# Designing a minibinder for an Enterobacter glycosyltransferase

The target is a family 2 glycosyltransferase from Enterobacter hormaechei, possibly just one domain of it.

Target sequence: MANRTISVSVVIPVYNCETTIKKTIDSVLAQDNLDFEVIIVDDGSTDRSAEIITKYEDARIRYFYQENSGISSALNYGISQSNAEFIARIDGDDVALPNRLKVQYEILKRNIRVCLVGTAVDYINSQGVIIGRTFPYIFPFSASNILLQQNLYAHPSVMFRKDIFLKAGGYPNELSGICEDYYLWTRMIKFGKMINLSESLTQYRISEGQITDWVPSKEYYRLIRKIISCDVIDSRLVSKLKRN

The starting binder has 70 residues and three helices: MSEARKKLLKLYESFKKEKEKAKKDMKKSKSPERLFANAEYYKTILLNIKEAIKLIKNGSEEEIEEYFGY

In silico complex, binder last:
Amino acid sequence: MANRTISVSVVIPVYNCETTIKKTIDSVLAQDNLDFEVIIVDDGSTDRSAEIITKYEDARIRYFYQENSGISSALNYGISQSNAEFIARIDGDDVALPNRLKVQYEILKRNIRVCLVGTAVDYINSQGVIIGRTFPYIFPFSASNILLQQNLYAHPSVMFRKDIFLKAGGYPNELSGICEDYYLWTRMIKFGKMINLSESLTQYRISEGQITDWVPSKEYYRLIRKIISCDVIDSRLVSKLKRN
Amino acid sequence: MSEARKKLLKLYESFKKEKEKAKKDMKKSKSPERLFANAEYYKTILLNIKEAIKLIKNGSEEEIEEYFGY
């Protein structure tokens, strides 16, 4: 990578994604009209994920392994290894649609006050069939107030400035798998505008089990809001949240 | 009224149409995943409608113009 300007670092955390990871990687490698690297952090997979990933011979792919430590740890490590000014992230079971990286890159490049660009996403089932989509929140003026109550940015759809990510303190390991993205958004928005495009540029995979196995209560969301409202993460609140 | 404000009113009307479509889509949902997706769509439309109303009633021309041109 020396002597080459890389516009975007795509960071992909992976844990047991053997059935989906090939489609995810292929969709990222198909992105066009910019230079990018692909940083894959394997968070201790026990299936064939590593075998599938390491068969790729594309020089843009950089594979890292860690013992299972959670998505925040994998993302923070992947970003620490990144060489580009802008970070795009996508999960190992999602799909990047054509032109995603170029569209988001151009907006960030032209608009120094924008620190994050999210998009609409298509929801896909385990077979890759589109079953719905999001309607993203599009008014950046009041986003900081709305973030006090709810998340506004789909984590697999975002591209953001690495320097603002670092200023915001990165992903909190204490909240890994719960609300690490939402927490980070509430910190990053203090340093720049965060916007959503209405264009769908990512397919977000969800499963029937994900939806039907657990439905969060009002108290669960109240605990999350308490956690994100404080400068210091309260481990007692996190423990209470995990028991729900 | 200004061009930006005309665009905002037009956008607000489009949100109202999307709200009604989202209500129908929720009633037609045949699986938990489709219901989840349609409910999220509806909830976010309502959020956009509420903000549009606030901007229409109380927004300065500068605020409205900034929305339409990053």

The site spans a largely hydrophobic target loop, F135 to F141, and a neighbouring patch that includes Y123, I131 and I206 to T212. Throughout, residues numbered above 100 are the target's and the rest are the binder's. Every structure and outcome here is a computed prediction, not an assay result. Each design adds mutations to the running best, initially the starting binder, and is compared with it.

## Along helix 2

Q: In helix 2, P32 rests on target T212, and L47 on Y137 and I146. What is the predicted binding outcome of P32V+L47A?

A: Binding is predicted to be impaired, so the starting binder stays. V32 shifts to E208 and I211, while A47 keeps Y137 but loses I146. Alanine may be too short to cover that hydrophobic spot, though either mutation could be responsible.

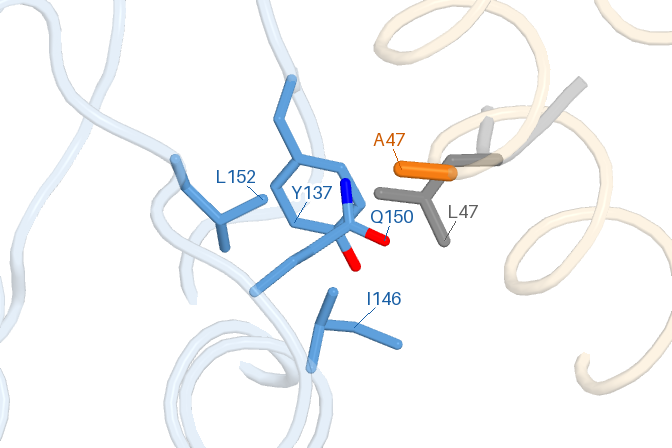
L47A near Y137 and I146, with the old side chain gray, the new one orange and target residues blue. Each close-up shows one of several predicted models, with close polar atoms joined by dashes; only those that persist from model to model count as bonds in the text.

Q: P32 touches T212, and A37, also in helix 2, touches only Y123. Is P32K+A37I expected to engage the target more strongly?

A: Yes, more strongly in the prediction, and this becomes the running best. K32 stays on T212, while I37 reaches Y123, I131, G132 and I211. E33 also gains a hydrogen bond to the G209 backbone. Isoleucine plausibly fills space that alanine leaves empty, but its effect is not isolated.

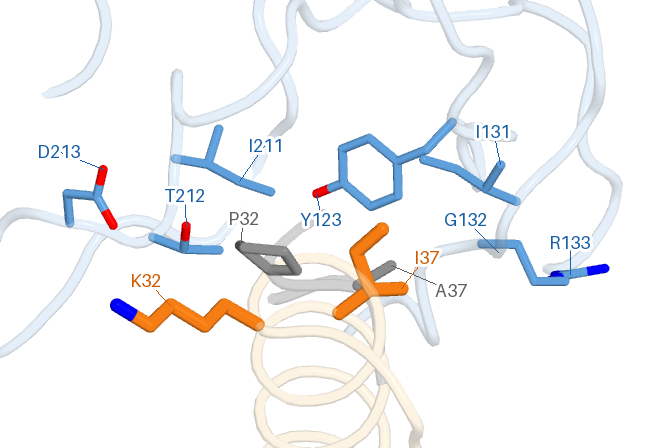
A37I and P32K beside Y123, I131, G132, I211 and T212.

## The edges of the interface

Q: L11 in helix 1 contacts I138 and F139, and the terminal Y70 lies against I107 and I195. How does L11M+Y70P change predicted affinity?

A: It probably leaves it unchanged, and the running best stands. M11 keeps only I138, and P70 makes no lasting contact. The lost packing appears to matter little.

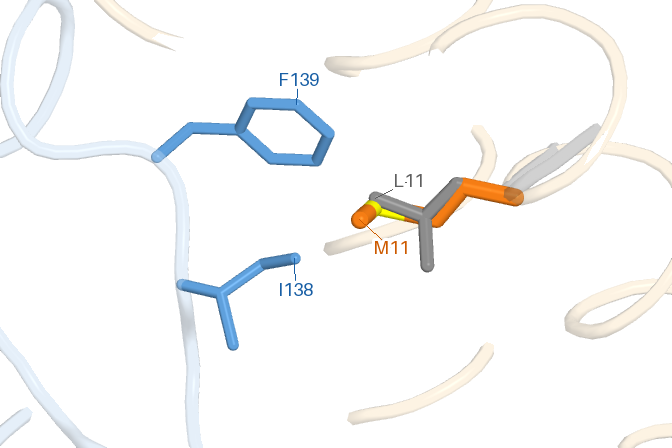
L11M beside I138 and F139.

Q: K32 sits on T212, and Y70 on I107 and I195. With K32Y+Y70H, would the modelled complex be more or less stable?

A: About equally stable, so neither mutation is kept. Y32 adds I211, H70 has no consistent partner, and E33 loses its bond to G209. An aromatic ring seems to offer no advantage at the start of helix 2.

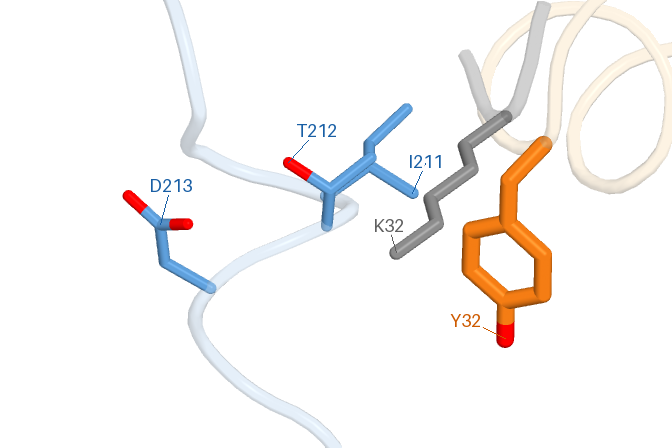
K32Y beside I211, T212 and D213.

Q: F15 in helix 1 meets F135, I138 and F139, while E33 in helix 2 touches T212 and bonds to the G209 backbone. Is my colleague right to expect F15Y+E33V to bind more poorly than the running best?

A: No, predicted binding is comparable, and the running best is unchanged. Y15 keeps the same partners, and V33 packs against E208 and I211. That packing may make up for the lost hydrogen bond.

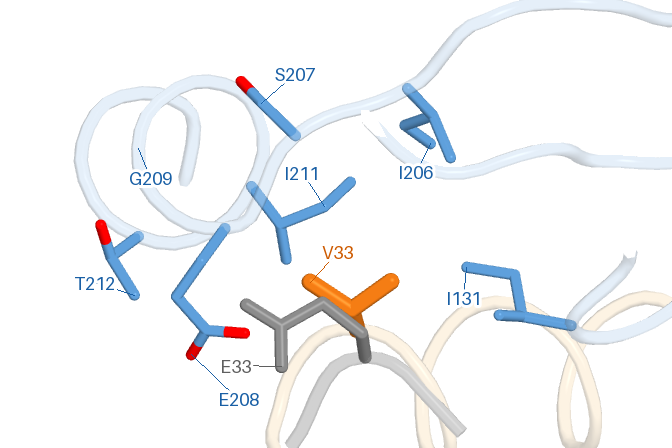
E33V among E208, G209, I211 and T212.

## Helix 2 and the aromatic loop

Q: E33 contacts G209 and T212, and L47 covers Y137 and I146. How would you characterise the predicted outcome of E33R+L47I?

A: Modelled binding is impaired, and the pair is dropped. R33 only grazes I206, T212 and W214, and nearby F36 loses I211. I47 loses I146, as A47 did, which suggests that leucine's reach matters. A poor fit of the long, charged arginine could also contribute.

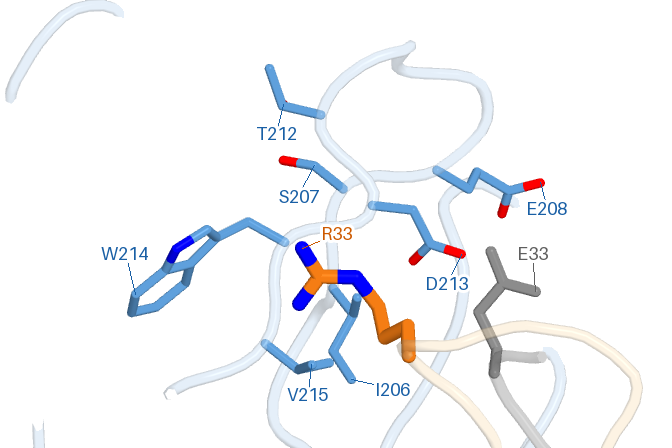
E33R near I206, T212 and W214.

Q: N48, midway along helix 2, packs against F135 and Y137 and hydrogen-bonds to the backbone of P136 and I138. E51 touches Y137 and I146 and bonds to S142. Is N48I+E51M predicted to engage the target more strongly?

A: No, less strongly in the model, so the running best stays. I48 lies against F135, Y137 and F139, and M51 against F139, but the hydrogen bonds from both positions vanish. Even a greasy loop has polar backbone groups, and covering them without a partner is probably costly.

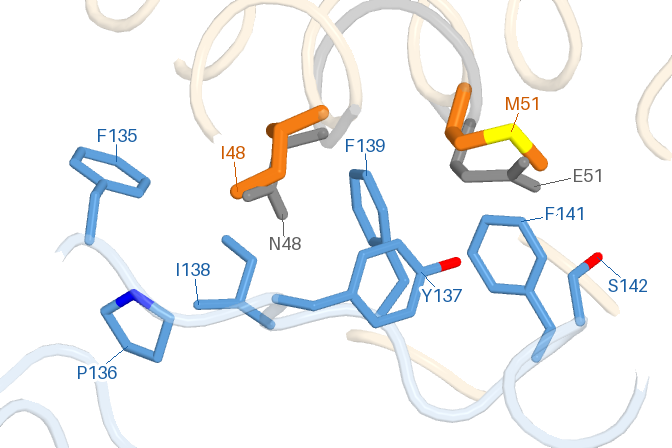
N48I and E51M along the target loop from F135 to S142.

Q: K32 contacts T212, and A52 in helix 2 contacts F139. What does K32L+A52I do to predicted affinity?

A: It probably stays where it is, and the pair is set aside. L32 and I52 keep the same partners, while L8 in helix 1 loses F139. Extra hydrophobic bulk apparently finds nothing more to fill.

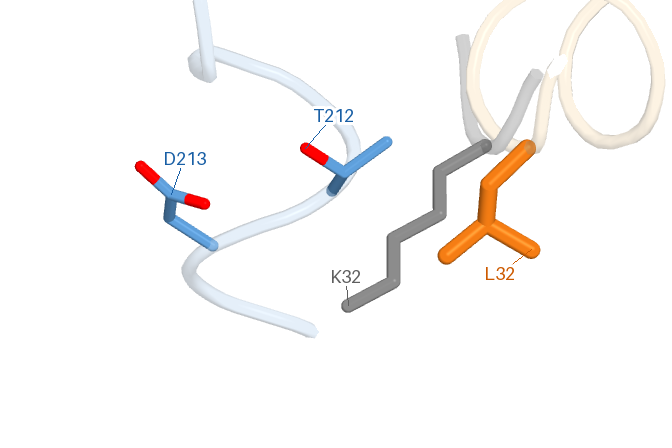
K32L beside T212 and D213.

Q: N48 bonds to the loop backbone, and A52 rests on F139. Would N48M+A52V make the modelled complex more or less stable?

A: Less stable, and it is not carried forward. M48 touches F135, Y137, I138 and F139 but loses the backbone bonds, while V52 stays on F139. Since the larger I52 is tolerated, the likelier cause is losing asparagine's amide, which can both donate and accept hydrogen bonds.

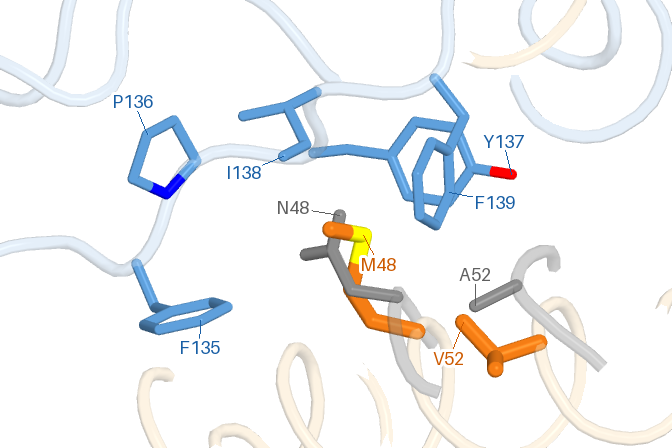
N48M and A52V beside F135, P136, Y137, I138 and F139.

## The binder's tail and helix 1

Q: R34 in helix 2 leans on I131, and Y70 on I107 and I195. My colleague expects R34A+Y70V to bind more poorly than the running best. Do you agree?

A: No, computed binding is comparable, and the running best holds. Neither A34 nor V70 keeps a regular contact, so both original side chains look dispensable.

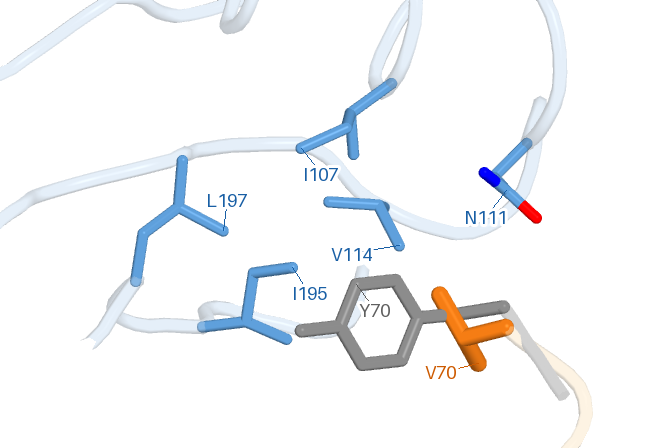
Y70V with target I107, N111 and I195.

Q: F15 contacts F135, I138 and F139, and Y70 contacts I107 and I195. What binding outcome is predicted for F15Y+Y70L?

A: Predicted binding is unchanged, so neither is adopted. Y15 retains F135 and F139 but not I138, and L70 merely brushes N111, V114, P140 and I195. At position 15, either aromatic ring seems to serve.

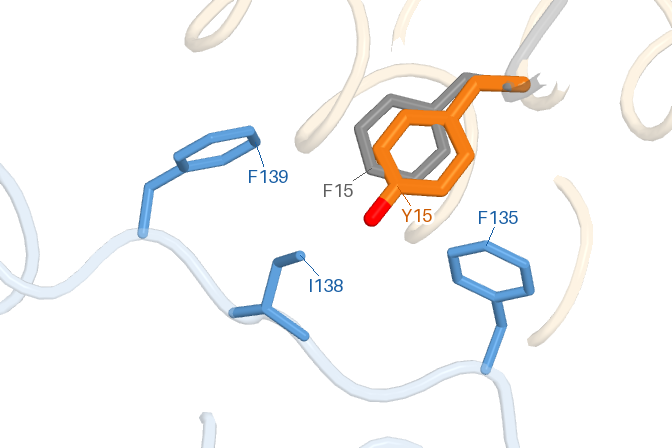
F15Y beside F135, I138 and F139.

## Polar contacts and helix 3

Q: E18 in helix 1 touches F135, while E51 touches Y137 and I146 and bonds to S142. Is E18S+E51Q expected to strengthen binding?

A: No, it is predicted to bind about as strongly, and the running best remains. S18 hardly reaches F135, and Q51 packs on Y137 and F139 without the S142 bond. That bond thus seems optional, further implicating position 48 in the N48I+E51M result.

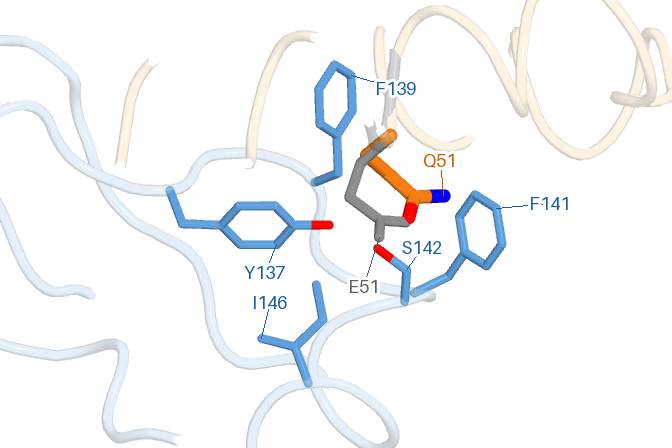
E51Q near Y137, F139, S142 and I146.

Q: F36 in helix 2 rests on I211, and E66 in helix 3 forms a salt bridge with K193. How does F36Y+E66D affect predicted affinity?

A: There is probably no change, and the pair is left behind. Y36 still meets I211, and the shorter D66 still pairs with K193. Keeping the ring and the charge plausibly preserves both roles.

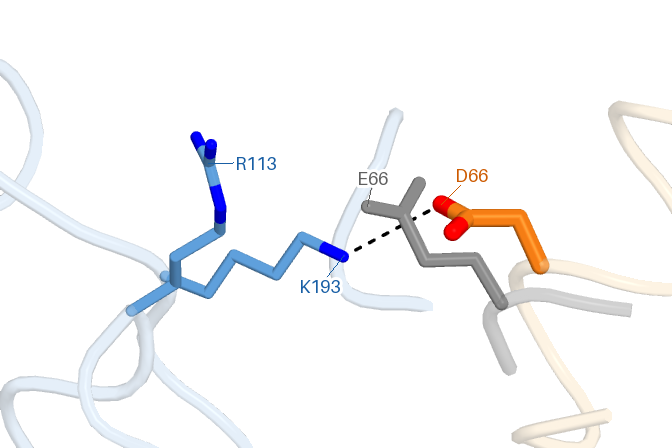
E66D with target R113 and K193.

Q: I45 in helix 2 touches F135, and Y67 in helix 3 touches I138, F139 and P140. With I45V+Y67A, is the modelled complex more or less stable?

A: More stable, making this the running best. V45 keeps F135, and A67 keeps only F139. The contacts do not explain the gain. Smaller side chains might let the helices settle against the loop, but neither mutation is tested alone.

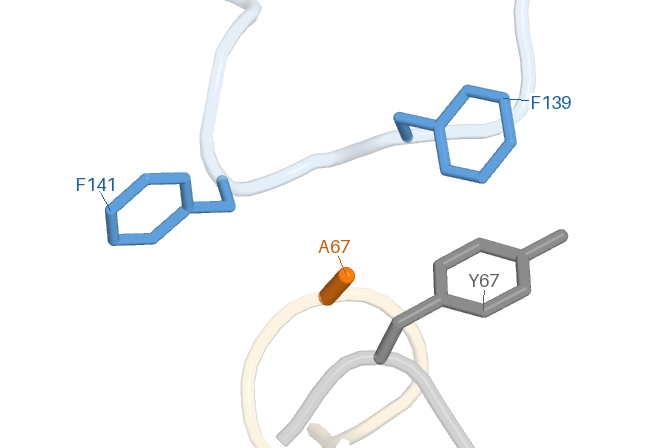
Y67A near F139 and F141, with the old binder laid onto the new pose.

## Helix 2 and the tail revisited

Q: E33 bonds to G209 and touches I211 and T212, while T44 in helix 2 lies against F135, P136 and Y137. Is my colleague right that E33L+T44G should be predicted to bind more poorly?

A: No, it is predicted to bind more strongly and becomes the running best. L33 packs against I131, I206, S207 and E208, F36 regains I206, and G44 only skims F135. Leucine may fill this patch better than valine or arginine, while removing a negative charge near E208. T44G could contribute too.

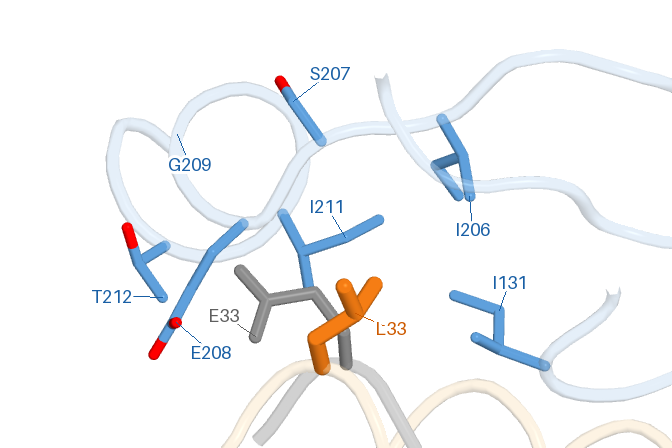
E33L among I131, I206, S207 and E208.

Q: F68 in helix 3 has no persistent target contact, and Y70 now touches N111. What is the computed binding outcome of F68L+Y70P?

A: Predicted binding is unchanged, and the running best stays. Neither L68 nor P70 settles on the target, again suggesting that the tail contributes little.

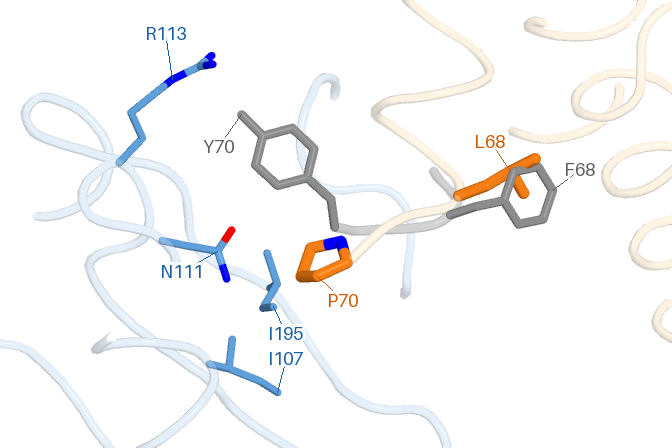
Y70P and F68L with target I107, N111, R113 and I195.

Q: In helix 2, Y41 lies along R133, T134 and F135, and V45 touches F135. Is Y41F+V45T predicted to engage the target more strongly?

A: No, about as strongly in the model, so the pair is not kept. F41 and T45 retain the same partners. The hydroxyl at position 41 appears unnecessary, and threonine closely mimics valine's shape.

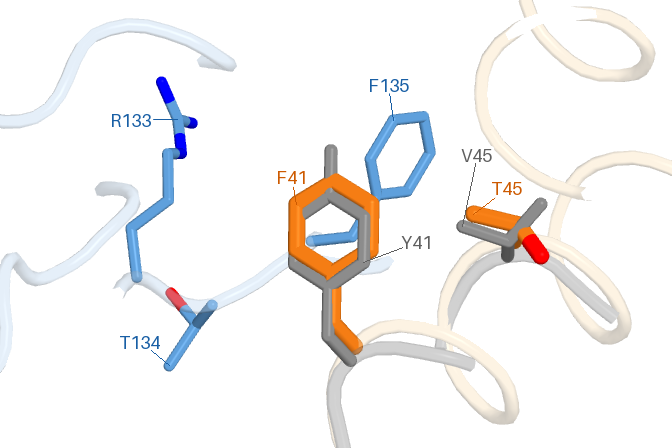
Y41F and V45T beside R133, T134 and F135.

## What the target wants

The overall best design carries P32K+E33L+A37I+T44G+I45V+Y67A. It is predicted to bind far better than the starting binder, with a confidently modelled interface.

Final sequence: MSEARKKLLKLYESFKKEKEKAKKDMKKSKSKLRLFINAEYYKGVLLNIKEAIKLIKNGSEEEIEEAFGY

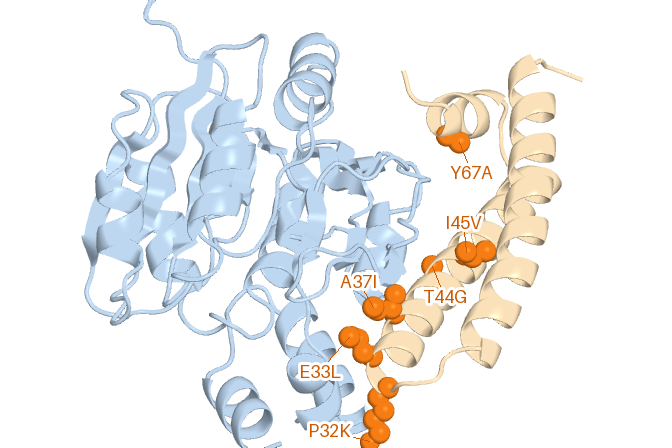
The final complex, with the target pale blue, the binder pale orange and side chains that differ from the start as orange spheres.

The predictions favor an interface carried by helix 2. At one end, they favor aliphatic L33 and I37 around target I131, with an aromatic residue at 36 against I206 and I211. Along the loop, aromatic rings at 15 and 41 cover F135, while L8, F15 and L55 meet F139. The clearest polar preference is N48, bonded to the backbone of P136 and I138. Beside it, L47 reaches Y137 and I146.

Smaller side chains at 44, 45 and 67 accompany predicted gains, though always in paired mutations. Positions 32, 34 and 70 appear permissive, and 51 accepts glutamate or glutamine. The predictions argue against hydrophobic replacements for N48, against alanine or isoleucine at 47 and, less certainly, against arginine at 33.